The binder, a nanobody, covers a helical surface of bacterial ribosomal protein bS20, where hydrophobic side chains lie among charged and polar ones. Every structure and outcome here is computed, so even a believable effect on binding is a prediction and has not been measured.

Target sequence: MPNIKSAIKRVQITRKRTLRNASLKSMLRTSIKKFHVTLQSGNLEAAERQLREAIRRIDKSVTKGILHRNAAARKKSRLTRKFQAAVKEQQTQQTA

Starting nanobody: EVQLVESGGGLVQAGGSLRLSCVASGITLGDGYQAWYRQPPGNERDWVATIILGFPDYADSVKGRFTVSRDNAKNTLYLQMNSLEPEDTATYYCWDLSHKIWGQGTLVTVSS

Predicted structure:
């Protein structure tokens, strides 16, 4: 019966990994939402901090096998370009 | 006191390369948002490249030819520009979000 103990261990590891991955995906979605909300409010300094947090979570998702490197790069580029557009809009409005 | 100083601009023939430097004084660049912009003669200032937390991004017109990097030990932002084209002619500025400060600019002229 040694194969039964190995199968039970594999099921327990798979369940733990599945729960962790779902939690990581949820935290990533939350961090991206916070970034967008803060960016819409015009607080670029806070939005920059939240962009950094979202980038960290995207990179962690690659390490954990949740995102492919290419998908992560596209996601980071989309967020960063949205931030750059907001920075450009603020600079245009300031005339200085 | 607090300033960004660009250097490395000049006259170069098409196909050539230049490396721009932006040295920060009185502030620390850190992992923050810094960018390169350029202003072609008679035109608006356009975004070129961004770096934040070691993640670089580029305008489509320069992707594959330009590389942004940061050396925190030297508190310096770099822009390596390869395969230069006459359309790259502009004054290049570095910018730091946290302190909302621009450099003075460095002129790059690319002749055909």
């Amino acid at each position: 019966m040694p194969n039964i103990k190995s199968a039970i261990k594999r099921v327990q590891i798979t369940r733990k990994r599945t729960l962790r991955n779902a939690s990581l995906k949820s935290m990533l979605r939350t961090s991206i939402k916070k970034f967008h909300v803060t960016l819409q409010s015009g607080n670029l300094e806070a939005a920059e901090r939240q962009l950094r947090e979202a980038i960290r979570r995207i990179d962690k998702s690659v390490t954990k096998g949740i995102l492919h490197r290419n998908a992560a790069a596209r996601k980071k580029s989309r967020l960063t370009r949205k931030f750059q557009a907001a920075v450009k809009e603020q600079q245009t409005q300031q005339t200085a | 006191e607090v300033q960004l100083v660009e250097s490395g601009g000049g006259l170069v023939q098409a196909g050539g390369s230049l490396r721009l430097s932006c040295v920060a004084s009185g502030i620390t660049l850190g992992d923050g948002y810094q960018a390169w912009y350029r202003q072609p003669p008679g035109n608006e200032r356009d975004w070129v490249a961004t770096i934040i937390l070691g993640f670089p991004d580029y305008a489509d017109s320069v992707k594959g030819r330009f590389t942004v990097s940061r050396d925190n030990a030297k508190n310096t932002l770099y822009l390596q520009m390869n395969s230069l084209e006459p359309e790259d002619t502009a004054t290049y500025y570095c910018w730091d979000l946290s302190h909302k400060i621009w450099g003075q600019g460095t002129l790059v002229t690319v002749s055909s």

Residues are numbered sequentially along each chain, without an antibody numbering scheme. All mutations are in the binder, and each variant is built on and compared with the current lead, initially the starting nanobody.

## Variant 1

What do D57I in CDR2 and L97N in CDR3 do together?

Result: They are predicted to weaken binding. In the lead, binder D57 forms a salt bridge with target R81, and L97 rests against target E48 and F83. The pair removes a charge and a hydrophobic side chain, but with no reliable pose, neither loss can be singled out.

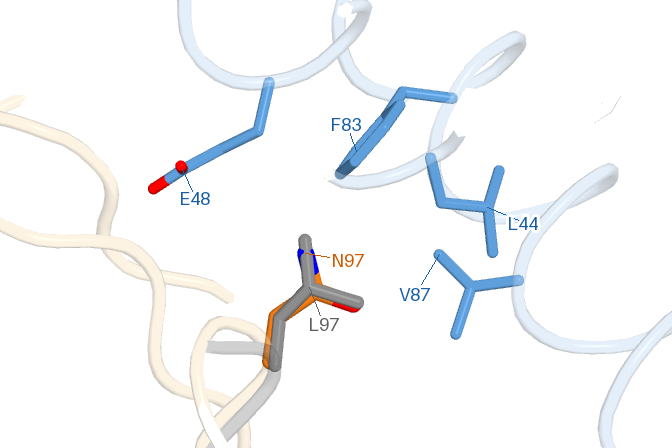
L97N, laid onto the earlier pose, near target L44, E48, F83 and V87, with the old side chain gray, the new one orange and target residues blue. Only one of the repeated predictions is pictured each time, with dashes for its possible hydrogen bonds; the text follows the consensus of the predictions, so the two can differ.

## Variant 2

How does Y33N in CDR1 fare?

Result: Predicted affinity falls. Binder Y33 lies against target E48 and F83, with a backbone hydrogen bond to E48 and another hydrogen bond to target Q84. The variant's placement is uncertain, but asparagine is probably too small to replace the ring.

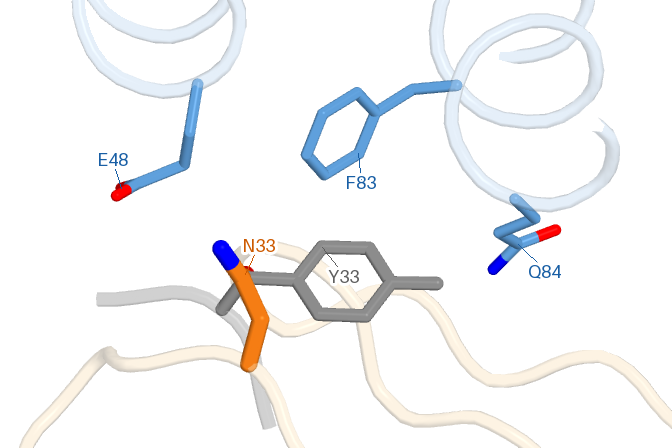
Y33N beside target E48, F83 and Q84.

## Variant 3

What happens with Y33F and L97I?

Result: The pair is predicted to destabilize the complex greatly. Both original residues touch target E48 and F83. Phenylalanine lacks tyrosine's hydroxyl and isoleucine branches closer to the backbone than leucine, so either could disturb the fit; no dependable pose emerges to show which.

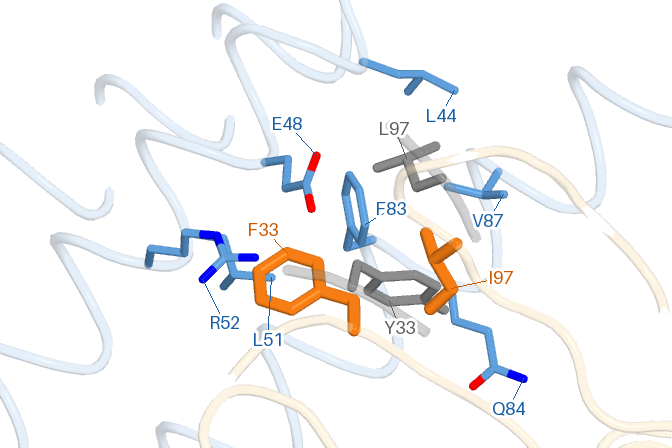
Y33F and L97I around target E48, F83, Q84 and V87.

## Variant 4

What is the effect of L97F?

Result: It is predicted to strengthen binding greatly, and the variant becomes the current lead. The ring keeps leucine's contacts with target E48 and F83 and adds L44, E45 and V87, apparently filling a largely hydrophobic patch more fully. Binder D31 gains a salt bridge and a backbone hydrogen bond with target R52, while binder Y33 loses its hydrogen bonds.

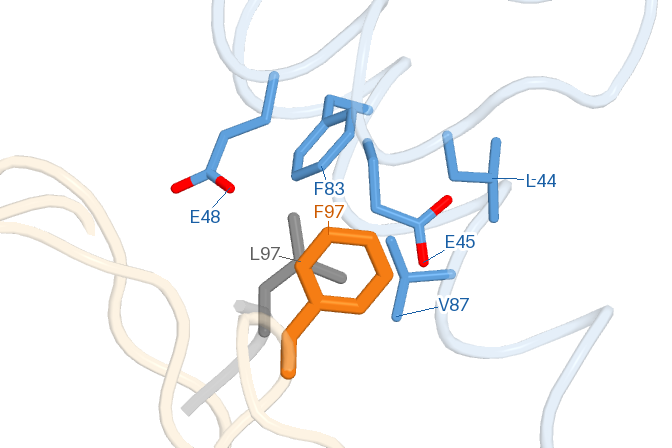
L97F among target L44, E45, E48, F83 and V87.

## Variant 5

How do T50M and I52A affect CDR2?

Result: Predicted affinity falls sharply. Binder M50 touches target Q84 as threonine does, but A52 only grazes the target, where isoleucine presses on F83 and Q84. Binder L53 and F55 also lose contact with target I55 and T80, respectively. Lost bulk at 52 is a plausible cause, though not isolated.

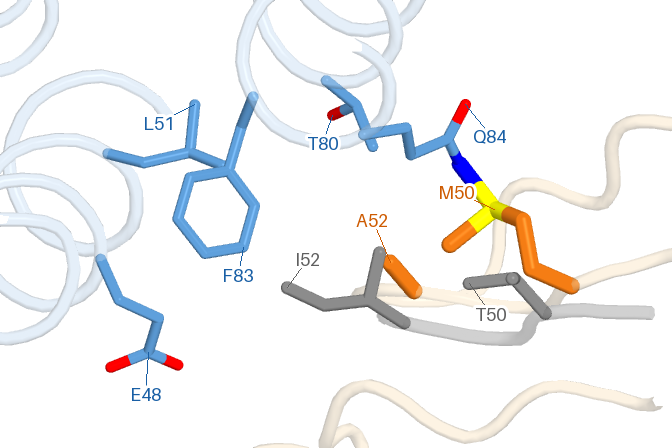
I52A and T50M near target T80, F83 and Q84.

## Variant 6

What about T50L with I52V?

Result: This pair is predicted to be very harmful. In the lead, both positions meet target Q84, and binder I52 also meets target F83. One side chain grows and the other shrinks, but the modelled pose is too uncertain to explain the loss.

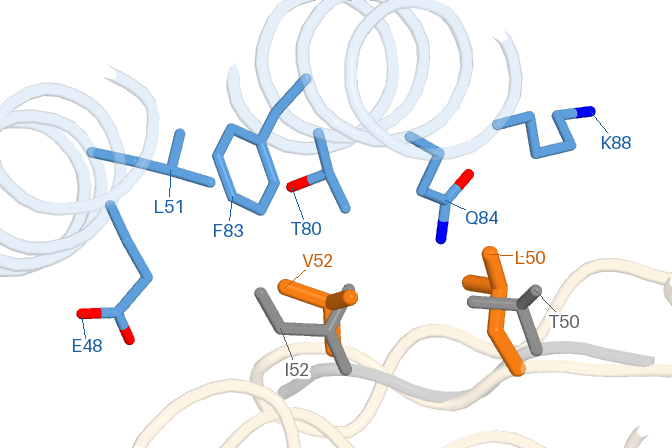
I52V and T50L near target T80, F83 and Q84.

## Variant 7

What follows from Y33I and F55M?

Result: They are predicted to weaken binding severely. Binder Y33 covers target F83, Q84 and V87, while F55, in CDR2, lies along target K76, S77 and T80. Losing two flat rings may spoil that packing, although there is no trustworthy pose to check.

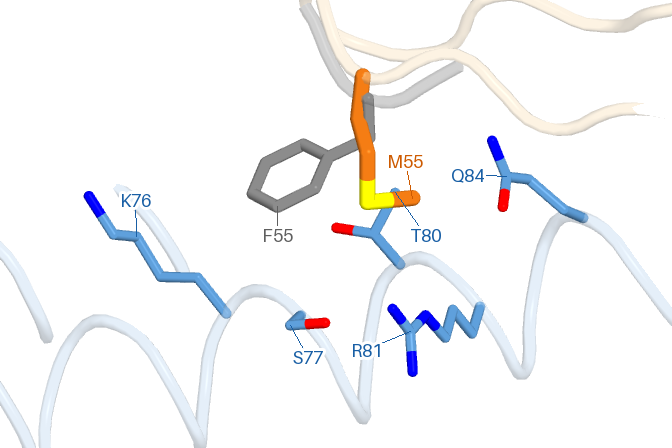
F55M, laid onto the earlier pose, near target K76, S77 and T80.

## Variant 8

What does adding two hydroxyls, through F55Y and F97Y, do?

Result: Predicted affinity drops. Binder Y55 keeps phenylalanine's contacts. Y97 hydrogen-bonds to target E45 and still touches V87, but no longer packs against L44, E48 or F83. This suggests that a polar tip suits the patch poorly, though both mutations may contribute.

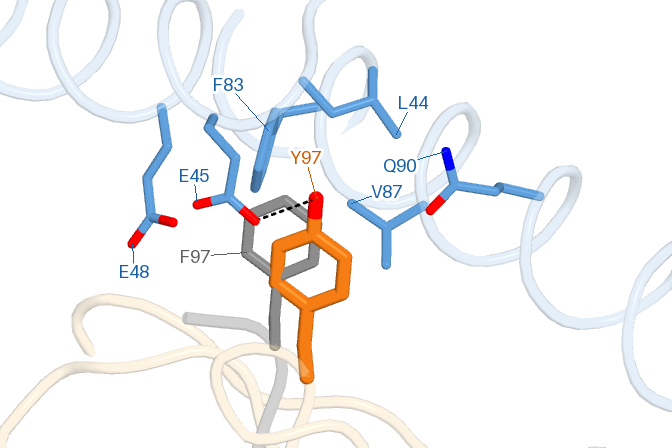
F97Y among target L44, E45, E48, F83 and V87.

## Variant 9

How does the binder respond to Q34T in CDR1 and F55K?

Result: The pair is predicted to destabilize the complex. Binder position 34 makes no lasting target contact before or after. K55 hydrogen-bonds to target S77 and still touches T80, but gives up the ring's packing on K76 and S77. A positive charge may be unwelcome near target K76, though Q34T could also affect the binder's fold.

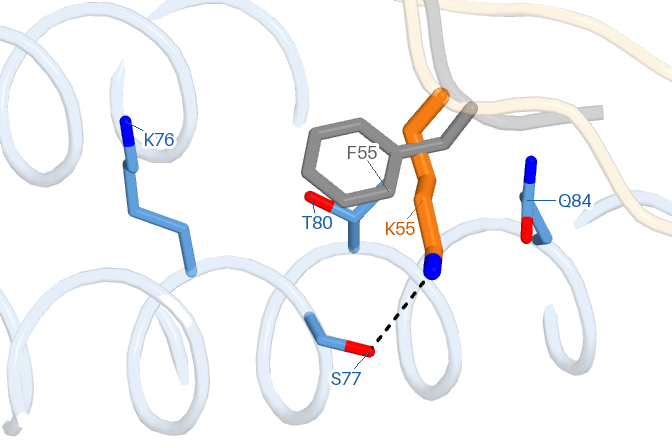
F55K beside target K76, S77, T80 and Q84.

## Variant 10

What comes of F97L and K100R, both in CDR3?

Result: The variant is inferior by the score, and its pose shifts. Leucine at 97 loses the ring's contacts with target E45 and V87. Binder R100 keeps lysine's salt bridge to target E45 and adds hydrogen bonds to Q90 and Q94. These apparently fail to offset the reduced packing.

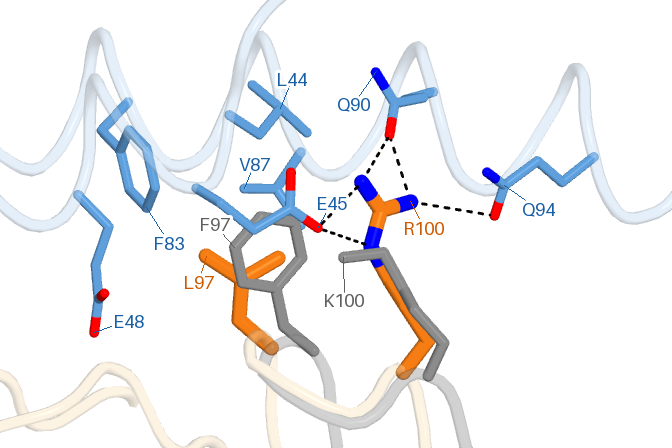
F97L and K100R near target L44, E45, V87, Q90 and Q94.

## Variant 11

What do D31Y in CDR1 and F97I do?

Result: Predicted affinity falls steeply. The pair removes the charge that links binder D31 to target R52, along with the ring spanning target L44, F83 and V87. Either could matter, and the variant cannot be placed reliably.

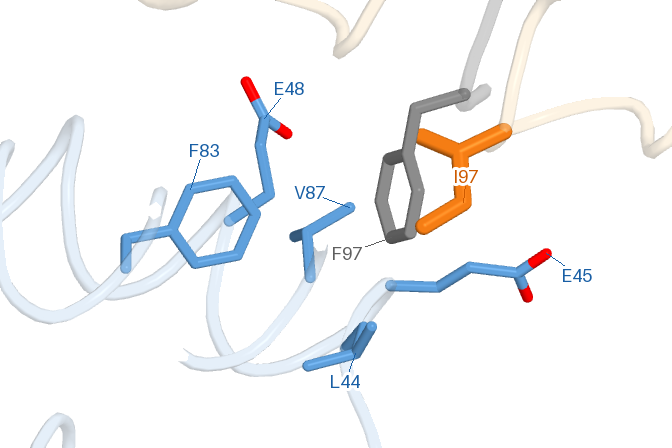
F97I near target L44, E48, F83 and V87.

## Variant 12

What does K100R do alone?

Result: It is predicted to be harmless, with about the same affinity, and the lead stays. Arginine preserves the salt bridge to target E45 and adds a hydrogen bond to Q90, with no evident benefit. This points to F97L as the likelier cause of the loss in variant 10.

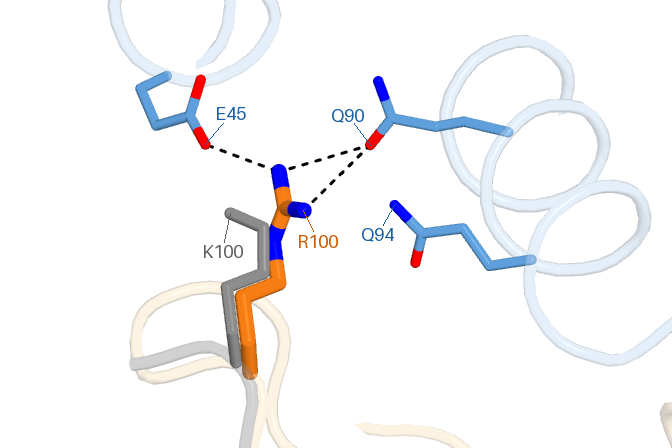
K100R beside target E45, Q90 and Q94.

## Variant 13

How do L53I and P56T in CDR2 fare?

Result: They are predicted to strengthen binding, and both pass into the new lead. Binder position 53 moves from target L51 and I55 to R52, I55 and R56. P56 only brushes target Q84, and T56 has no stable contact. Binder D31 switches its salt bridge from target R52 to R56, Y33 regains its backbone hydrogen bond to target E48, and framework Y37 hydrogen-bonds to target Q91. The gain may come from this wider rearrangement, and neither mutation can take sole credit.

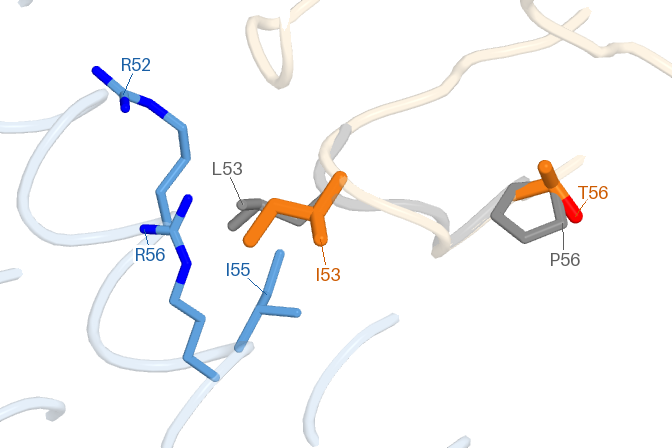
L53I and P56T, with the old binder laid onto the new pose, near target R52, I55 and R56.

## Variant 14

What is the effect of W95R in CDR3?

Result: It is predicted to destabilize the complex greatly. Tryptophan lies against target V87 and Q91, whereas arginine scarcely reaches V87, and binder Y37 also loses its hold on Q91. A flexible, charged chain seems a poor substitute for the broad ring.

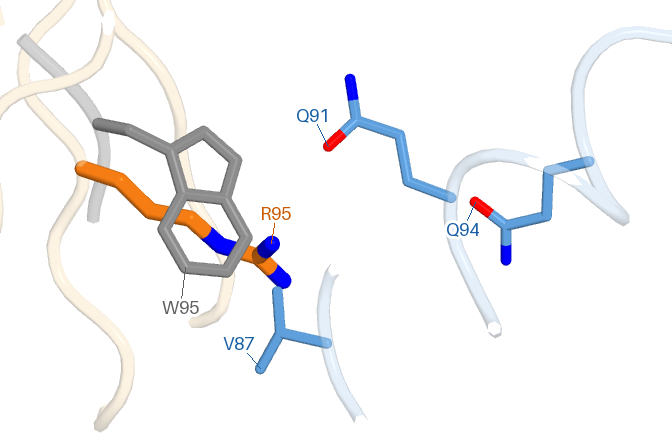
W95R near target V87, Q91 and Q94.

## Variant 15

What happens when I53A accompanies K100R?

Result: Predicted affinity rises, and this variant becomes the current lead. Alanine only skims target R52 and I55 and leaves R56, while binder F55 now reaches target I55. R100 keeps the salt bridge to target E45 and adds a hydrogen bond to Q90. K100R alone makes little difference in an earlier lead, so a smaller residue at 53 may help the loop settle, but I53A is not tested separately.

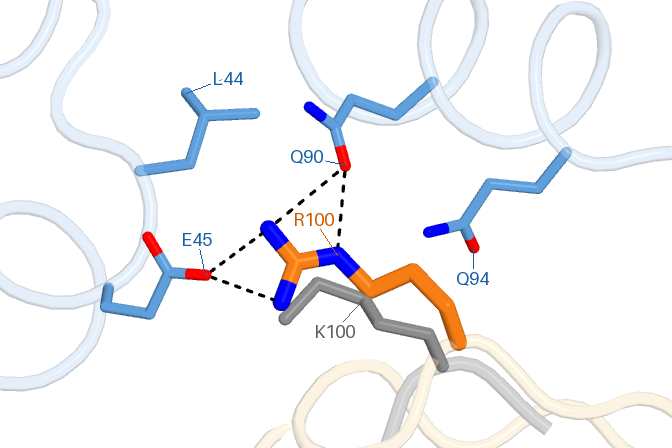
K100R near target E45, Q90 and Q94.

## Variant 16

How does Y33H compare?

Result: It is predicted to be very harmful. Histidine still packs against target E48 and F83, and hydrogen-bonds to E48 and Q84, so its own contacts do not explain the loss. Binder Y37 and W95 both lose target Q91, which hints at an effect across the interface.

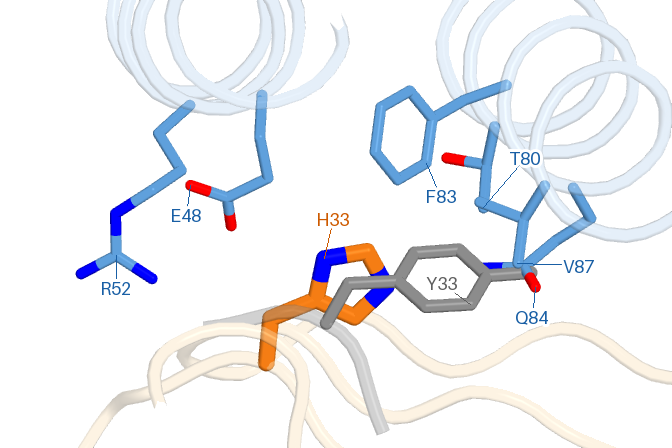
Y33H beside target E48, F83 and Q84.

## Variant 17

What does I52D do?

Result: Predicted affinity falls sharply, and the pose shifts. In this lead, binder I52 nestles against target L51, R52 and I55. Aspartate trades that packing for a salt bridge with R52, and binder Y37 loses target Q91. The charge pair apparently cannot replace the hydrophobic fit.

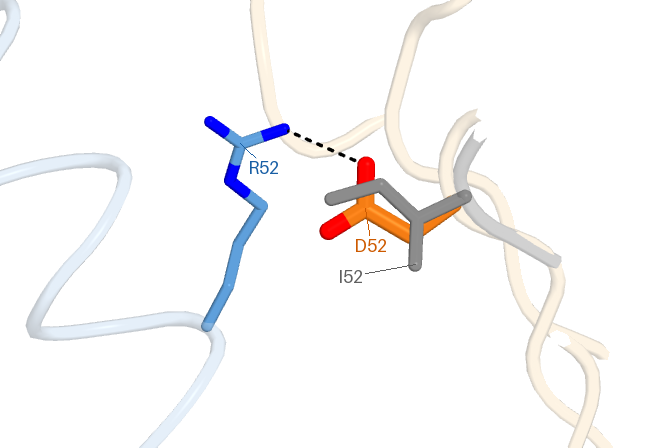
I52D, with the old binder laid onto the new pose, beside target R52.

## Variant 18

What about I52E with F55V?

Result: The pair is predicted to weaken binding greatly, and the binder moves. Its E52 leaves target L51, R52 and I55 for T80, F83 and Q84, ending up near the like-charged target E48. Binder V55 keeps target T80 and reaches R81 and Q84, but loses I55, K76 and S77. Repulsion and reduced packing may both contribute.

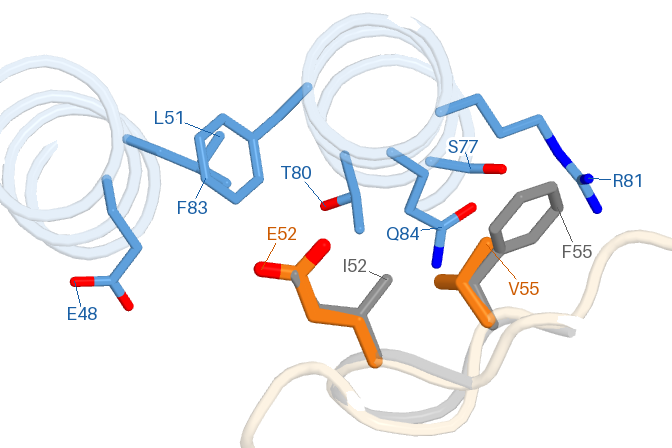
I52E and F55V, with the old binder laid onto the new pose, near target E48, L51, T80 and F83.

## Variant 19

How does I52W fare?

Result: It is predicted to weaken binding. Tryptophan keeps isoleucine's partners and adds target E48, T80 and F83, including a hydrogen bond to E48. However, binder Y33 loses that same E48, and Y37 loses its hydrogen bond to target Q91. The large ring may crowd its neighbours.

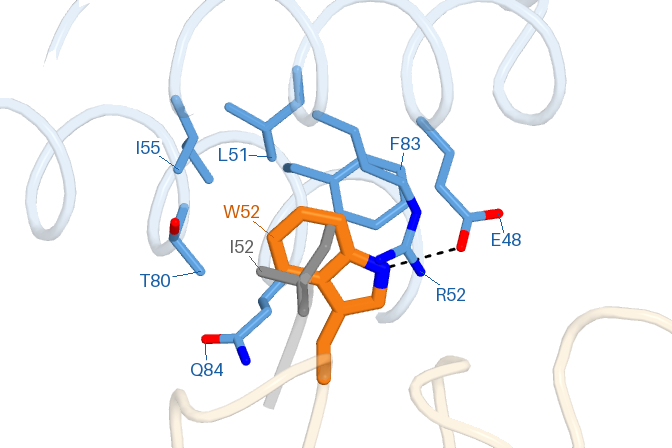
I52W among target E48, L51, R52, I55, T80 and F83.

## What the target wants

The best design overall is variant 15, which carries L53A, P56T, L97F and K100R. Its predicted binding is far stronger than the starting nanobody's, and its interface is modelled with confidence.

Final sequence: EVQLVESGGGLVQAGGSLRLSCVASGITLGDGYQAWYRQPPGNERDWVATIIAGFTDYADSVKGRFTVSRDNAKNTLYLQMNSLEPEDTATYYCWDFSHRIWGQGTLVTVSS

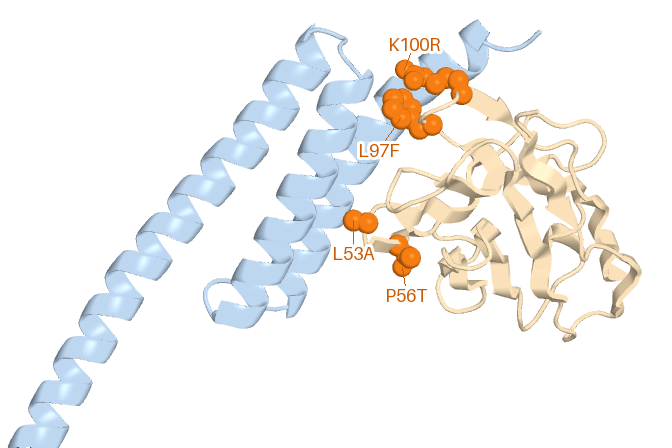
The final complex, with the target pale blue, the binder pale orange and side chains that differ from the start as orange spheres.

The predictions favor a core of well-fitted hydrophobic and aromatic side chains. Phenylalanine at binder position 97, spanning target L44, E45, E48, F83 and V87, gives the clearest gain. Single mutations also support keeping binder Y33 against target E48 and F83, W95 against target V87 and Q91, and the medium-sized I52 against target L51, R52 and I55. Binder F55, along target I55, K76, S77 and T80, appears worth keeping, though it is only ever changed alongside another residue.

Around this core, the favored design pairs binder D57 with target R81, a positive residue at binder position 100 with target E45, and binder Y37 with target Q91. Binder position 53 can be small.

The predictions argue against shrinking the core side chains, giving them a charge, or overfilling position 52. An added hydrogen bond or salt bridge does not appear to repay the loss of good packing on this surface.